Nanobody variants against an Actinomycetota glutaredoxin family protein

The target is a glutaredoxin family protein from Actinomycetota: MSELIFVTTDNCELCKKAENKIKFLKPFYQIREVDVQEDHKEFLLRVPVLIKNNKVIEEGIFSRLRVLINLFF

The starting nanobody, numbered sequentially along its chain, is: QLQLVESGGGLVQPGGSLRLSCEASGFTFSTPDMGWYRQAPGKQRELVAFIDTGGDTYYADSVKGRFTISRDNAKNTVYLQMNSLRPEDTAIYYCAAIYEDGYDSYTYWGKGTPVTVSS

The two are predicted to dock like this:
């Protein structure tokens, strides 16, 4: 099963919304959450960020449909 | 709570056709985005086709030109017309529905309907 990296941080409302928007991916992908303060500091001002194969799929305000299209179609 | 009821699977010869149906029923505030995924034994799940609430359709490359997704919003039903079936289309086909309720989003999966394409 392919891996996605979800870069997030505490006290971030956009990050909480993004997490809810990507839950539908769990049957298809392993989702590894990382704290931007611990890893991927290049995204410190851009969280939340969803990454596949070192490419940014979505960042900031997530759209479930855009995520679905980018990952599957 | 939303319930998904799939039907239309079965055994068919290569080159044949099947039409899958998935009726969404239960309490919803909005019309969901709907679609189909499939899983063959020993393979990963594959998203096959999807139709959004506005009627825009999306297809996996492996089925483009052979499968057609459509919806009847009055019946909250999505259809998958599968033509020119091949043995590699053999799988359990699952309906999926995604809808949003304010800040939350909900995903529902059906129980699946088996499709076998074999001589």
């Amino acid at each position: 099963m392919s891996e996605l990296i979800f870069v997030t941080t505490d006290n971030c409302e956009l990050c909480k919304k993004a997490e809810n928007k990507i839950k539908f991916l769990k049957p298809f992908y392993q989702i590894r959450e990382v704290d931007v303060q611990e890893d991927h500091k290049e995204f410190l001002l851009r969280v939340p960020v969803l990454i596949k194969n070192n490419k940014v799929i979505e960042e900031g305000i997530f759209s479930r449909l855009r995520v679905l299209i980018n990952l599957f179609f | 709570q939303l319930q998904l009821v799939e039907s239309g699977g079965g055994l068919v010869q290569p080159g044949g056709s099947l039409r899958l149906s998935c009726e969404a029923s239960g309490f919803t505030f909005s019309t969901p985005d709907m679609g189909w995924y499939r899983q063959a034994p020993g393979k990963q799940r594959e998203l096959v086709a999807f139709i959004d609430t506005g009627g825009d359709t999306y297809y996996a490359d492996s089925v483009k030109g052979r499968f057609t997704i459509s919806r009847d919003n009055a019946k909250n039903t999505v259809y998958l017309q599968m033509n020119s079936l091949r043995p590699e289309d053999t799988a359990i086909y699952y309906c999926a529905a995604i809808y949003e309720d304010g800040y939350d989003s909900y995903t529902y999966w059906g129980k699946g309907t088996p499709v076998t394409v074999s001589s």

All structures and effects on binding described here come from computation, and none has been measured.

The design F50I+Y58H ranks worse than the starting sequence. In the nanobody's CDR2, Phe50 originally lies against target Leu68 and Phe73, and Tyr58 against target Ile69 and Phe73. Isoleucine removes one aromatic ring and histidine makes the other smaller and more polar, which may leave this hydrophobic patch less well covered. The mutant complex cannot be modelled reliably, however, and the two effects cannot be separated. The starting nanobody remains the parent sequence.

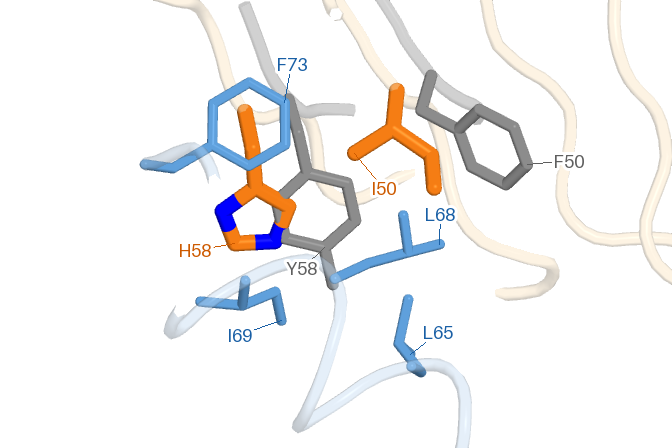
F50I+Y58H is shown near target Leu65, Leu68, Ile69 and Phe73, with old side chains in gray, new ones in orange and target residues in blue. Throughout, dashed lines are the polar contacts of just the one model drawn; the text counts only contacts that most of the models share.

Y58E+S105D ranks about level with the parent sequence and is not retained. The nanobody's Glu58 still touches target Ile69 but gives up Phe73. In CDR3, where Ser105 only grazes the target, Asp105 rests against target Asn20 and forms a salt bridge with Arg64. Nanobody Tyr103 meanwhile loses contact with target Lys17. The new charge pair may offset the lost packing, or neither change may matter much.

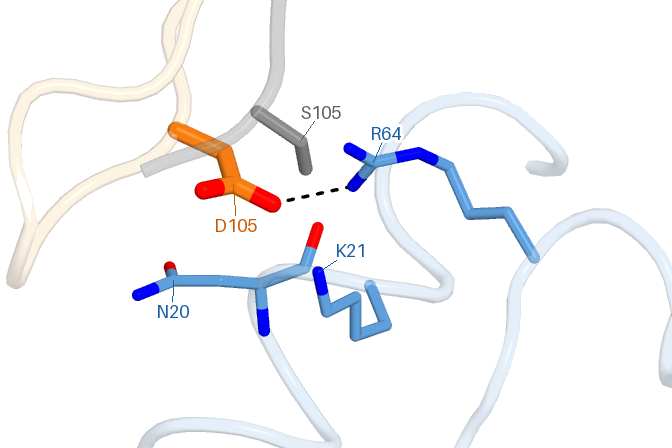
S105D is shown with target Asn20, Lys21 and Arg64.

The single mutation Y58V is expected to enhance affinity greatly. Whereas tyrosine reaches target Ile69 and Phe73, valine sits among Leu65, Leu68, Ile69 and Phe72, and the nanobody shifts on the target. Its Phe50 now meets target Arg64, its Tyr103 backbone hydrogen-bonds to target Asn20, and its Asp104 pairs with target Lys23. In exchange, framework Arg45 loses its hydrogen bond and packing with target Pro27, and framework Leu47 leaves target Phe73. A compact, branched hydrocarbon probably fits this helical surface better than a long phenolic side chain, allowing the rest of the interface to resettle. This design becomes the parent sequence.

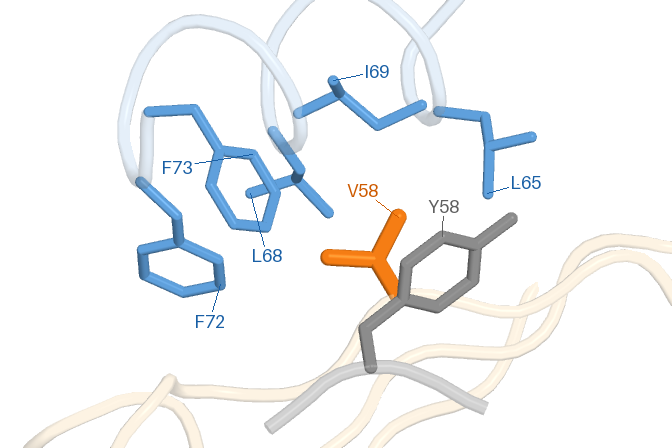
Y58V is shown with target Leu65, Leu68, Ile69, Phe72 and Phe73.

With I98D+Y99V in CDR3, the nanobody underperforms in silico, and the parent sequence stands. Asp98 touches target Phe24 and Arg64 just as Ile98 does, while position 99 has no lasting contact in either form. Nanobody Ser105 gains a hydrogen bond to Arg64, but the salt bridge from Asp104 to target Lys23 disappears. One plausible cost is that a carboxylate must shed water to lie against a phenyl ring, a penalty the nearby arginine may not repay. Y99V could also affect the shape of the loop.

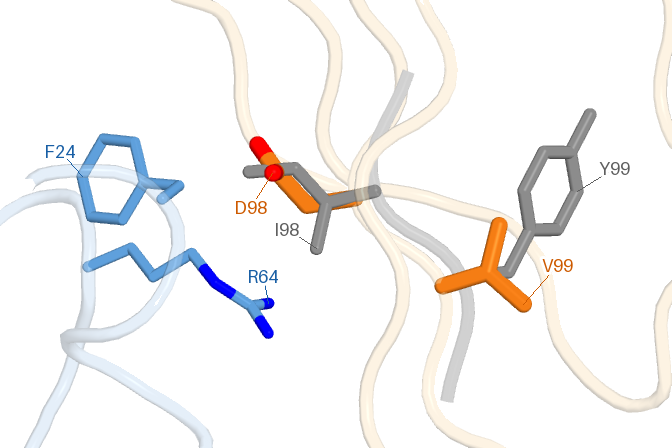
I98D+Y99V is shown with target Phe24 and Arg64.

D52L+S105T is expected to reduce affinity and is set aside. In CDR2, Asp52 only brushes target Leu65, whereas Leu52 presses against both Arg64 and Leu65. Thr105 preserves the serine's hydrogen bond to the backbone of target Asn20. Although some packing is gained elsewhere, on target Pro27 and Arg64, nanobody Leu47, Phe50 and Val58 lose their respective contacts with target Leu68, Arg64 and Leu65. The added leucine may therefore be displacing neighbors that were already well placed.

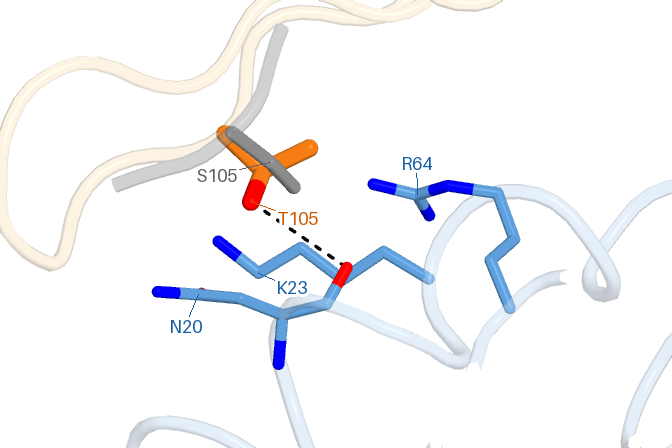
S105T is shown with target Asn20, Lys23 and Arg64.

D56N+Y106D outperforms the parent sequence in silico. Asn56 in CDR2 lies against target Leu65 as the aspartate does, and neither tyrosine nor aspartate at CDR3 position 106 holds a steady contact. The differences appear elsewhere in the nanobody: Arg45 recovers its hydrogen bond to the backbone of target Pro27, Leu47 trades target Leu68 for Phe28, and Glu100 settles against target Arg64. A neutral amide may be easier to place beside leucine than a charge, and position 106 may act through loop conformation, but neither is tested alone. Both mutations are carried forward.

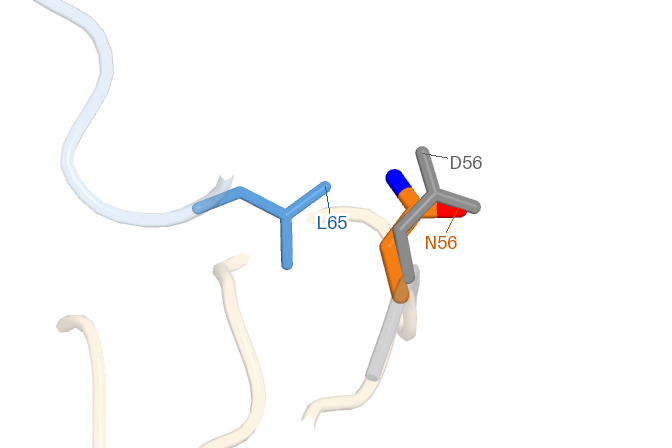
D56N is shown with target Leu65.

The pair D52L+V58K ranks far worse and is dropped. No dependable binding geometry emerges, so any explanation rests on the parent sequence, in which Asp52 lies at the edge of target Leu65 and Val58 is surrounded by target Leu65, Leu68, Ile69 and Phe72. These side chains offer a long, charged lysine no countercharge. V58K is thus a likely cause, although D52L has also appeared in another lower-ranked design.

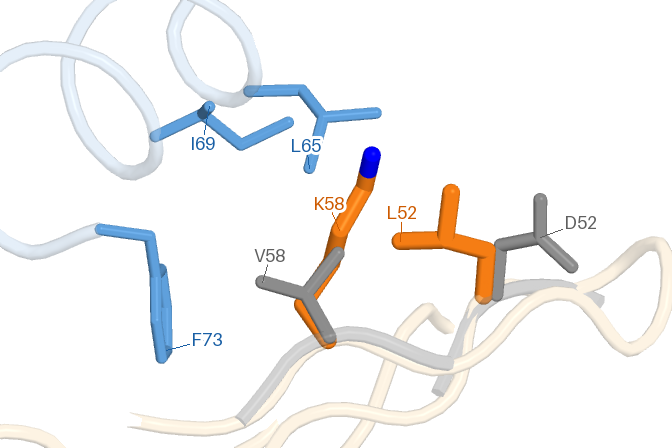
D52L+V58K is shown with target Leu65, Ile69 and Phe73, the old nanobody laid onto the new pose.

D104T is expected to leave affinity essentially unchanged. The CDR3 aspartate's salt bridge to target Lys23 is lost, and threonine makes only glancing contact with target Asn20. That bridge appears to contribute little, as is common for ion pairs that compete with water. The parent sequence keeps Asp104.

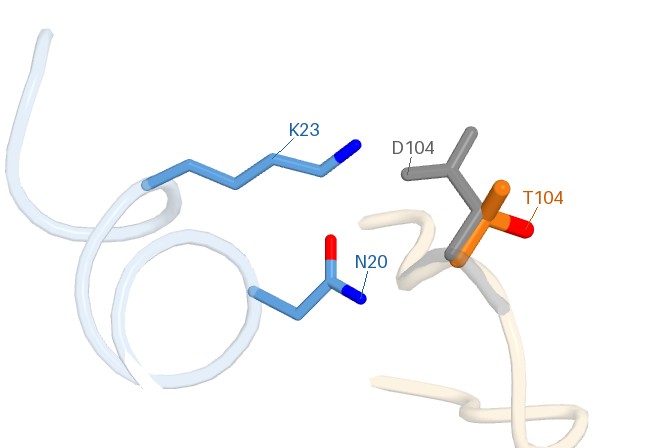
D104T is shown with target Asn20 and Lys23.

Introducing D52F+T57H into CDR2 gives a design that ranks worse, so neither mutation is kept. Phe52 spreads across target Arg64, Leu65 and Leu68, well beyond the aspartate's reach, while His57 loses the threonine's faint contact with Leu65. At the same time, nanobody Phe50 parts from Arg64 and Leu65, and Val58 from Leu65. As with leucine, a larger hydrophobic residue at position 52 seems to compete for surface that the nanobody already covers.

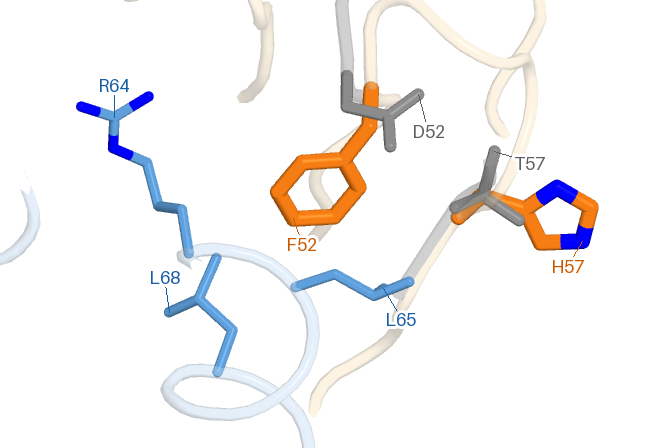
D52F+T57H is shown with target Arg64, Leu65 and Leu68.

F50V+I98Q is expected to reduce affinity sharply, and the parent sequence is unchanged. Before mutation, Phe50 covers target Arg64, Leu65 and Leu68, and Ile98 lies against target Phe24 and Arg64. Afterward, the nanobody cannot be placed with confidence. Valine presumably reaches less of the helix than a phenyl ring, while glutamine brings a polar amide to Phe24. Either or both could be responsible.

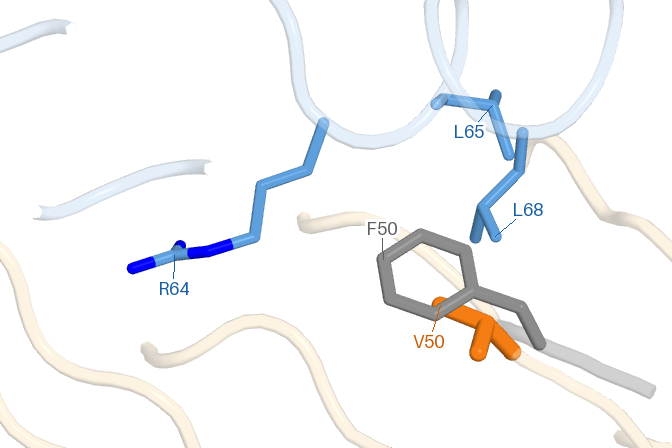
F50V is shown with target Arg64, Leu65 and Leu68.

The design F50Y+S105G underperforms in silico and is not adopted. Tyr50 keeps the phenylalanine's contacts with target Arg64, Leu65 and Leu68. Gly105 retains a backbone hydrogen bond to target Lys23 but lacks the serine's bond to the backbone of Asn20, and nanobody Glu100 no longer rests against Arg64. The cost could come from removing a useful hydroxyl at position 105, adding one in the largely nonpolar surroundings of position 50, or both.

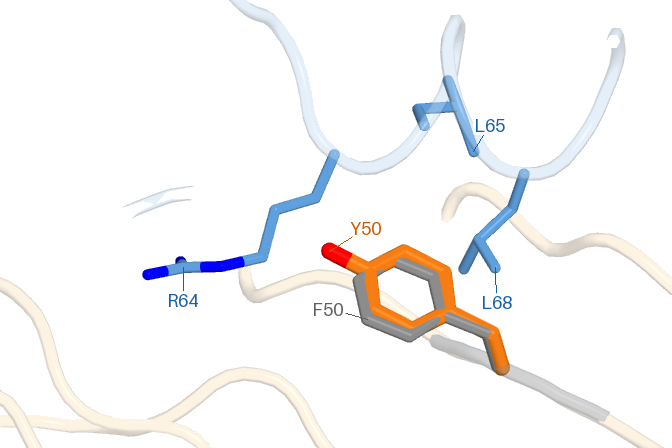
F50Y is shown with target Arg64, Leu65 and Leu68.

I98N+T107A, both in CDR3, ranks far worse than the parent sequence and goes no further. Asn98 still meets target Phe24 and Arg64, and Ala107 makes fuller contact with Phe24 than the threonine does. Farther away, nanobody Arg45 loses its hydrogen bond to target Pro27, Leu47 moves from target Phe28 back to Leu68, and Val58 loses target Phe72. Aspartate, glutamine and asparagine at position 98 have now each accompanied a decline, which suggests a need for nonpolar character there, although each came with a second mutation.

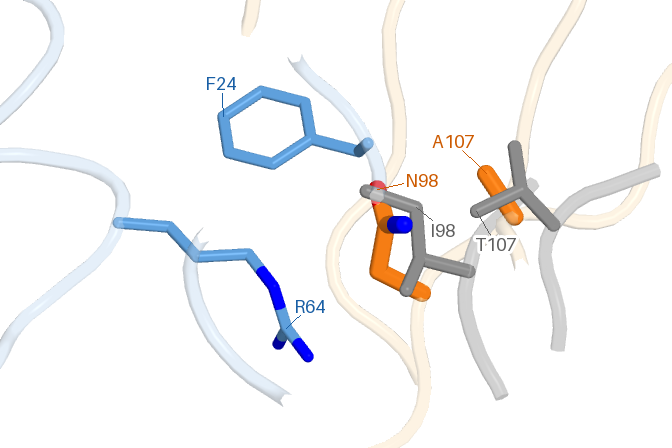
I98N+T107A is shown with target Phe24 and Arg64.

Y59A+I98F underperforms by a wide margin in silico and is discarded. The modelled complex is too uncertain to supply new contacts. In the parent sequence, CDR2 Tyr59 merely skims target Phe72 and Phe73, while Ile98 fits against target Phe24 and Arg64. Hydrophobicity alone may not suffice at position 98, where a rigid ring could be too bulky, though a contribution from Y59A cannot be excluded.

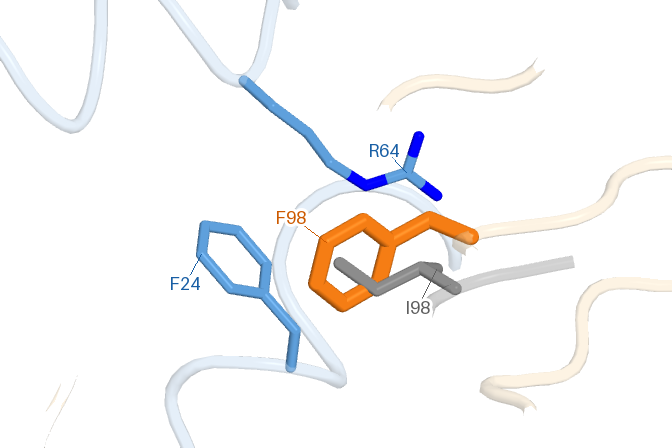
I98F is shown with target Phe24 and Arg64.

Y59S+E100D is expected to enhance affinity. Ser59 keeps a light touch on target Phe72 and no longer reaches Phe73. In CDR3, Asp100 reproduces the glutamate's salt bridges to target Lys21 and Arg64, along with its packing against Arg64. Such similar contacts do not explain the gain, although a shorter acid might lose less freedom on binding. The result also suggests that the ring at position 59 is dispensable, pointing toward I98F as the larger problem in the preceding design. Both mutations enter the parent sequence.

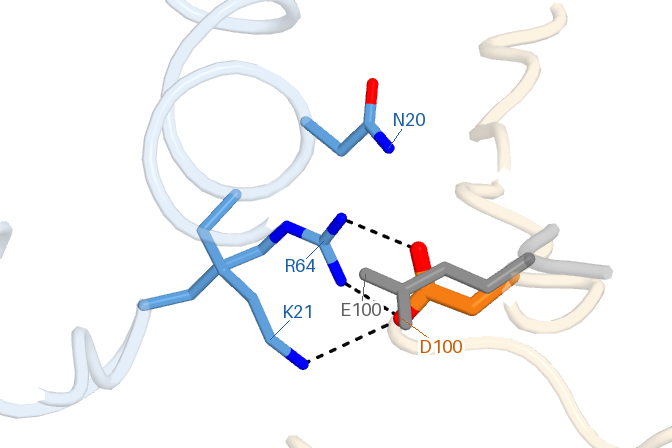
E100D is shown with target Asn20, Lys21 and Arg64.

With Y103D, the design ranks about the same. This CDR3 position hydrogen-bonds to target Asn20 through its backbone both before and after mutation, which probably explains why such different side chains are tolerated. Nanobody Ser105 gains a hydrogen bond to target Arg64 without evident benefit, and Tyr103 stays in the parent sequence.

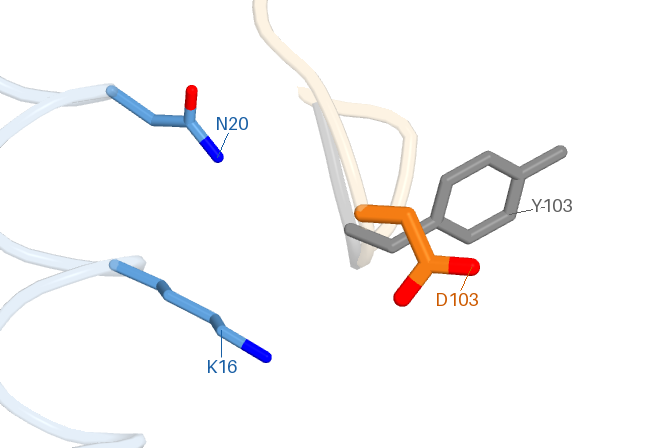
Y103D is shown with target Lys16 and Asn20.

S59Y+D101V ranks worse and is not retained. The restored Tyr59 only grazes target Phe72, as serine does, and CDR3 position 101 has no persistent contact as either aspartate or valine. Nanobody Tyr103 picks up a contact with target Lys17. Nothing in these contacts accounts for the decline, which could reflect a preference for serine at position 59 or an indirect role for Asp101.

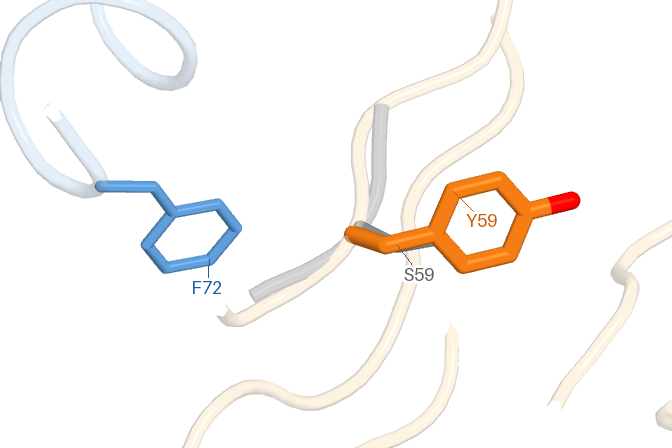
S59Y is shown with target Phe72.

The best design overall carries D56N+Y58V+Y59S+E100D+Y106D and ranks far better than the starting nanobody, with a confidently predicted interface. Its sequence is: QLQLVESGGGLVQPGGSLRLSCEASGFTFSTPDMGWYRQAPGKQRELVAFIDTGGNTVSADSVKGRFTISRDNAKNTVYLQMNSLRPEDTAIYYCAAIYDDGYDSDTYWGKGTPVTVSS

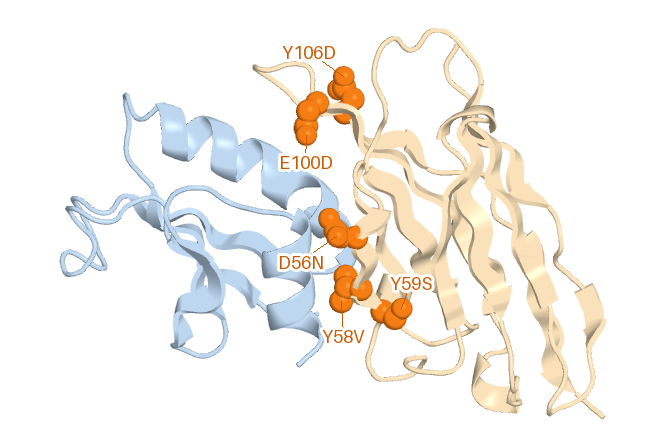
The whole final complex is shown with the target in pale blue, the nanobody in pale orange and the side chains that differ from the start as orange spheres.

Against this target, the predictions favor closely fitted nonpolar side chains over two hydrophobic areas. On the helix bearing target Leu65, Leu68, Ile69 and Phe72, the clearest preference is for a compact valine at nanobody position 58, accompanied by the phenyl ring of Phe50. The area around target Phe24, Pro27 and Phe28 is covered by nanobody Ile98 and Thr107, together with the unvaried framework residues Tyr37, Arg45, Leu47 and Trp109. Here position 98 appears to need a medium-sized aliphatic side chain.

Beside these areas, the favored design meets basic residues with acids: nanobody Asp100 pairs with target Lys21 and Arg64, and nanobody Asp33 with Arg64. A hydroxyl at nanobody position 105 supplies a hydrogen bond to target Asn20, while the side chains at 103 and 104 seem to matter little. Asn56 with Asp106, and Ser59 with Asp100, are supported only as pairs. The predictions weigh against lysine at 58, polar or aromatic residues at 98, smaller or hydroxylated replacements for Phe50, and large hydrophobic residues at 52, though each warning comes from double mutants. Added contact is not in itself favored, especially where it displaces packing already in place.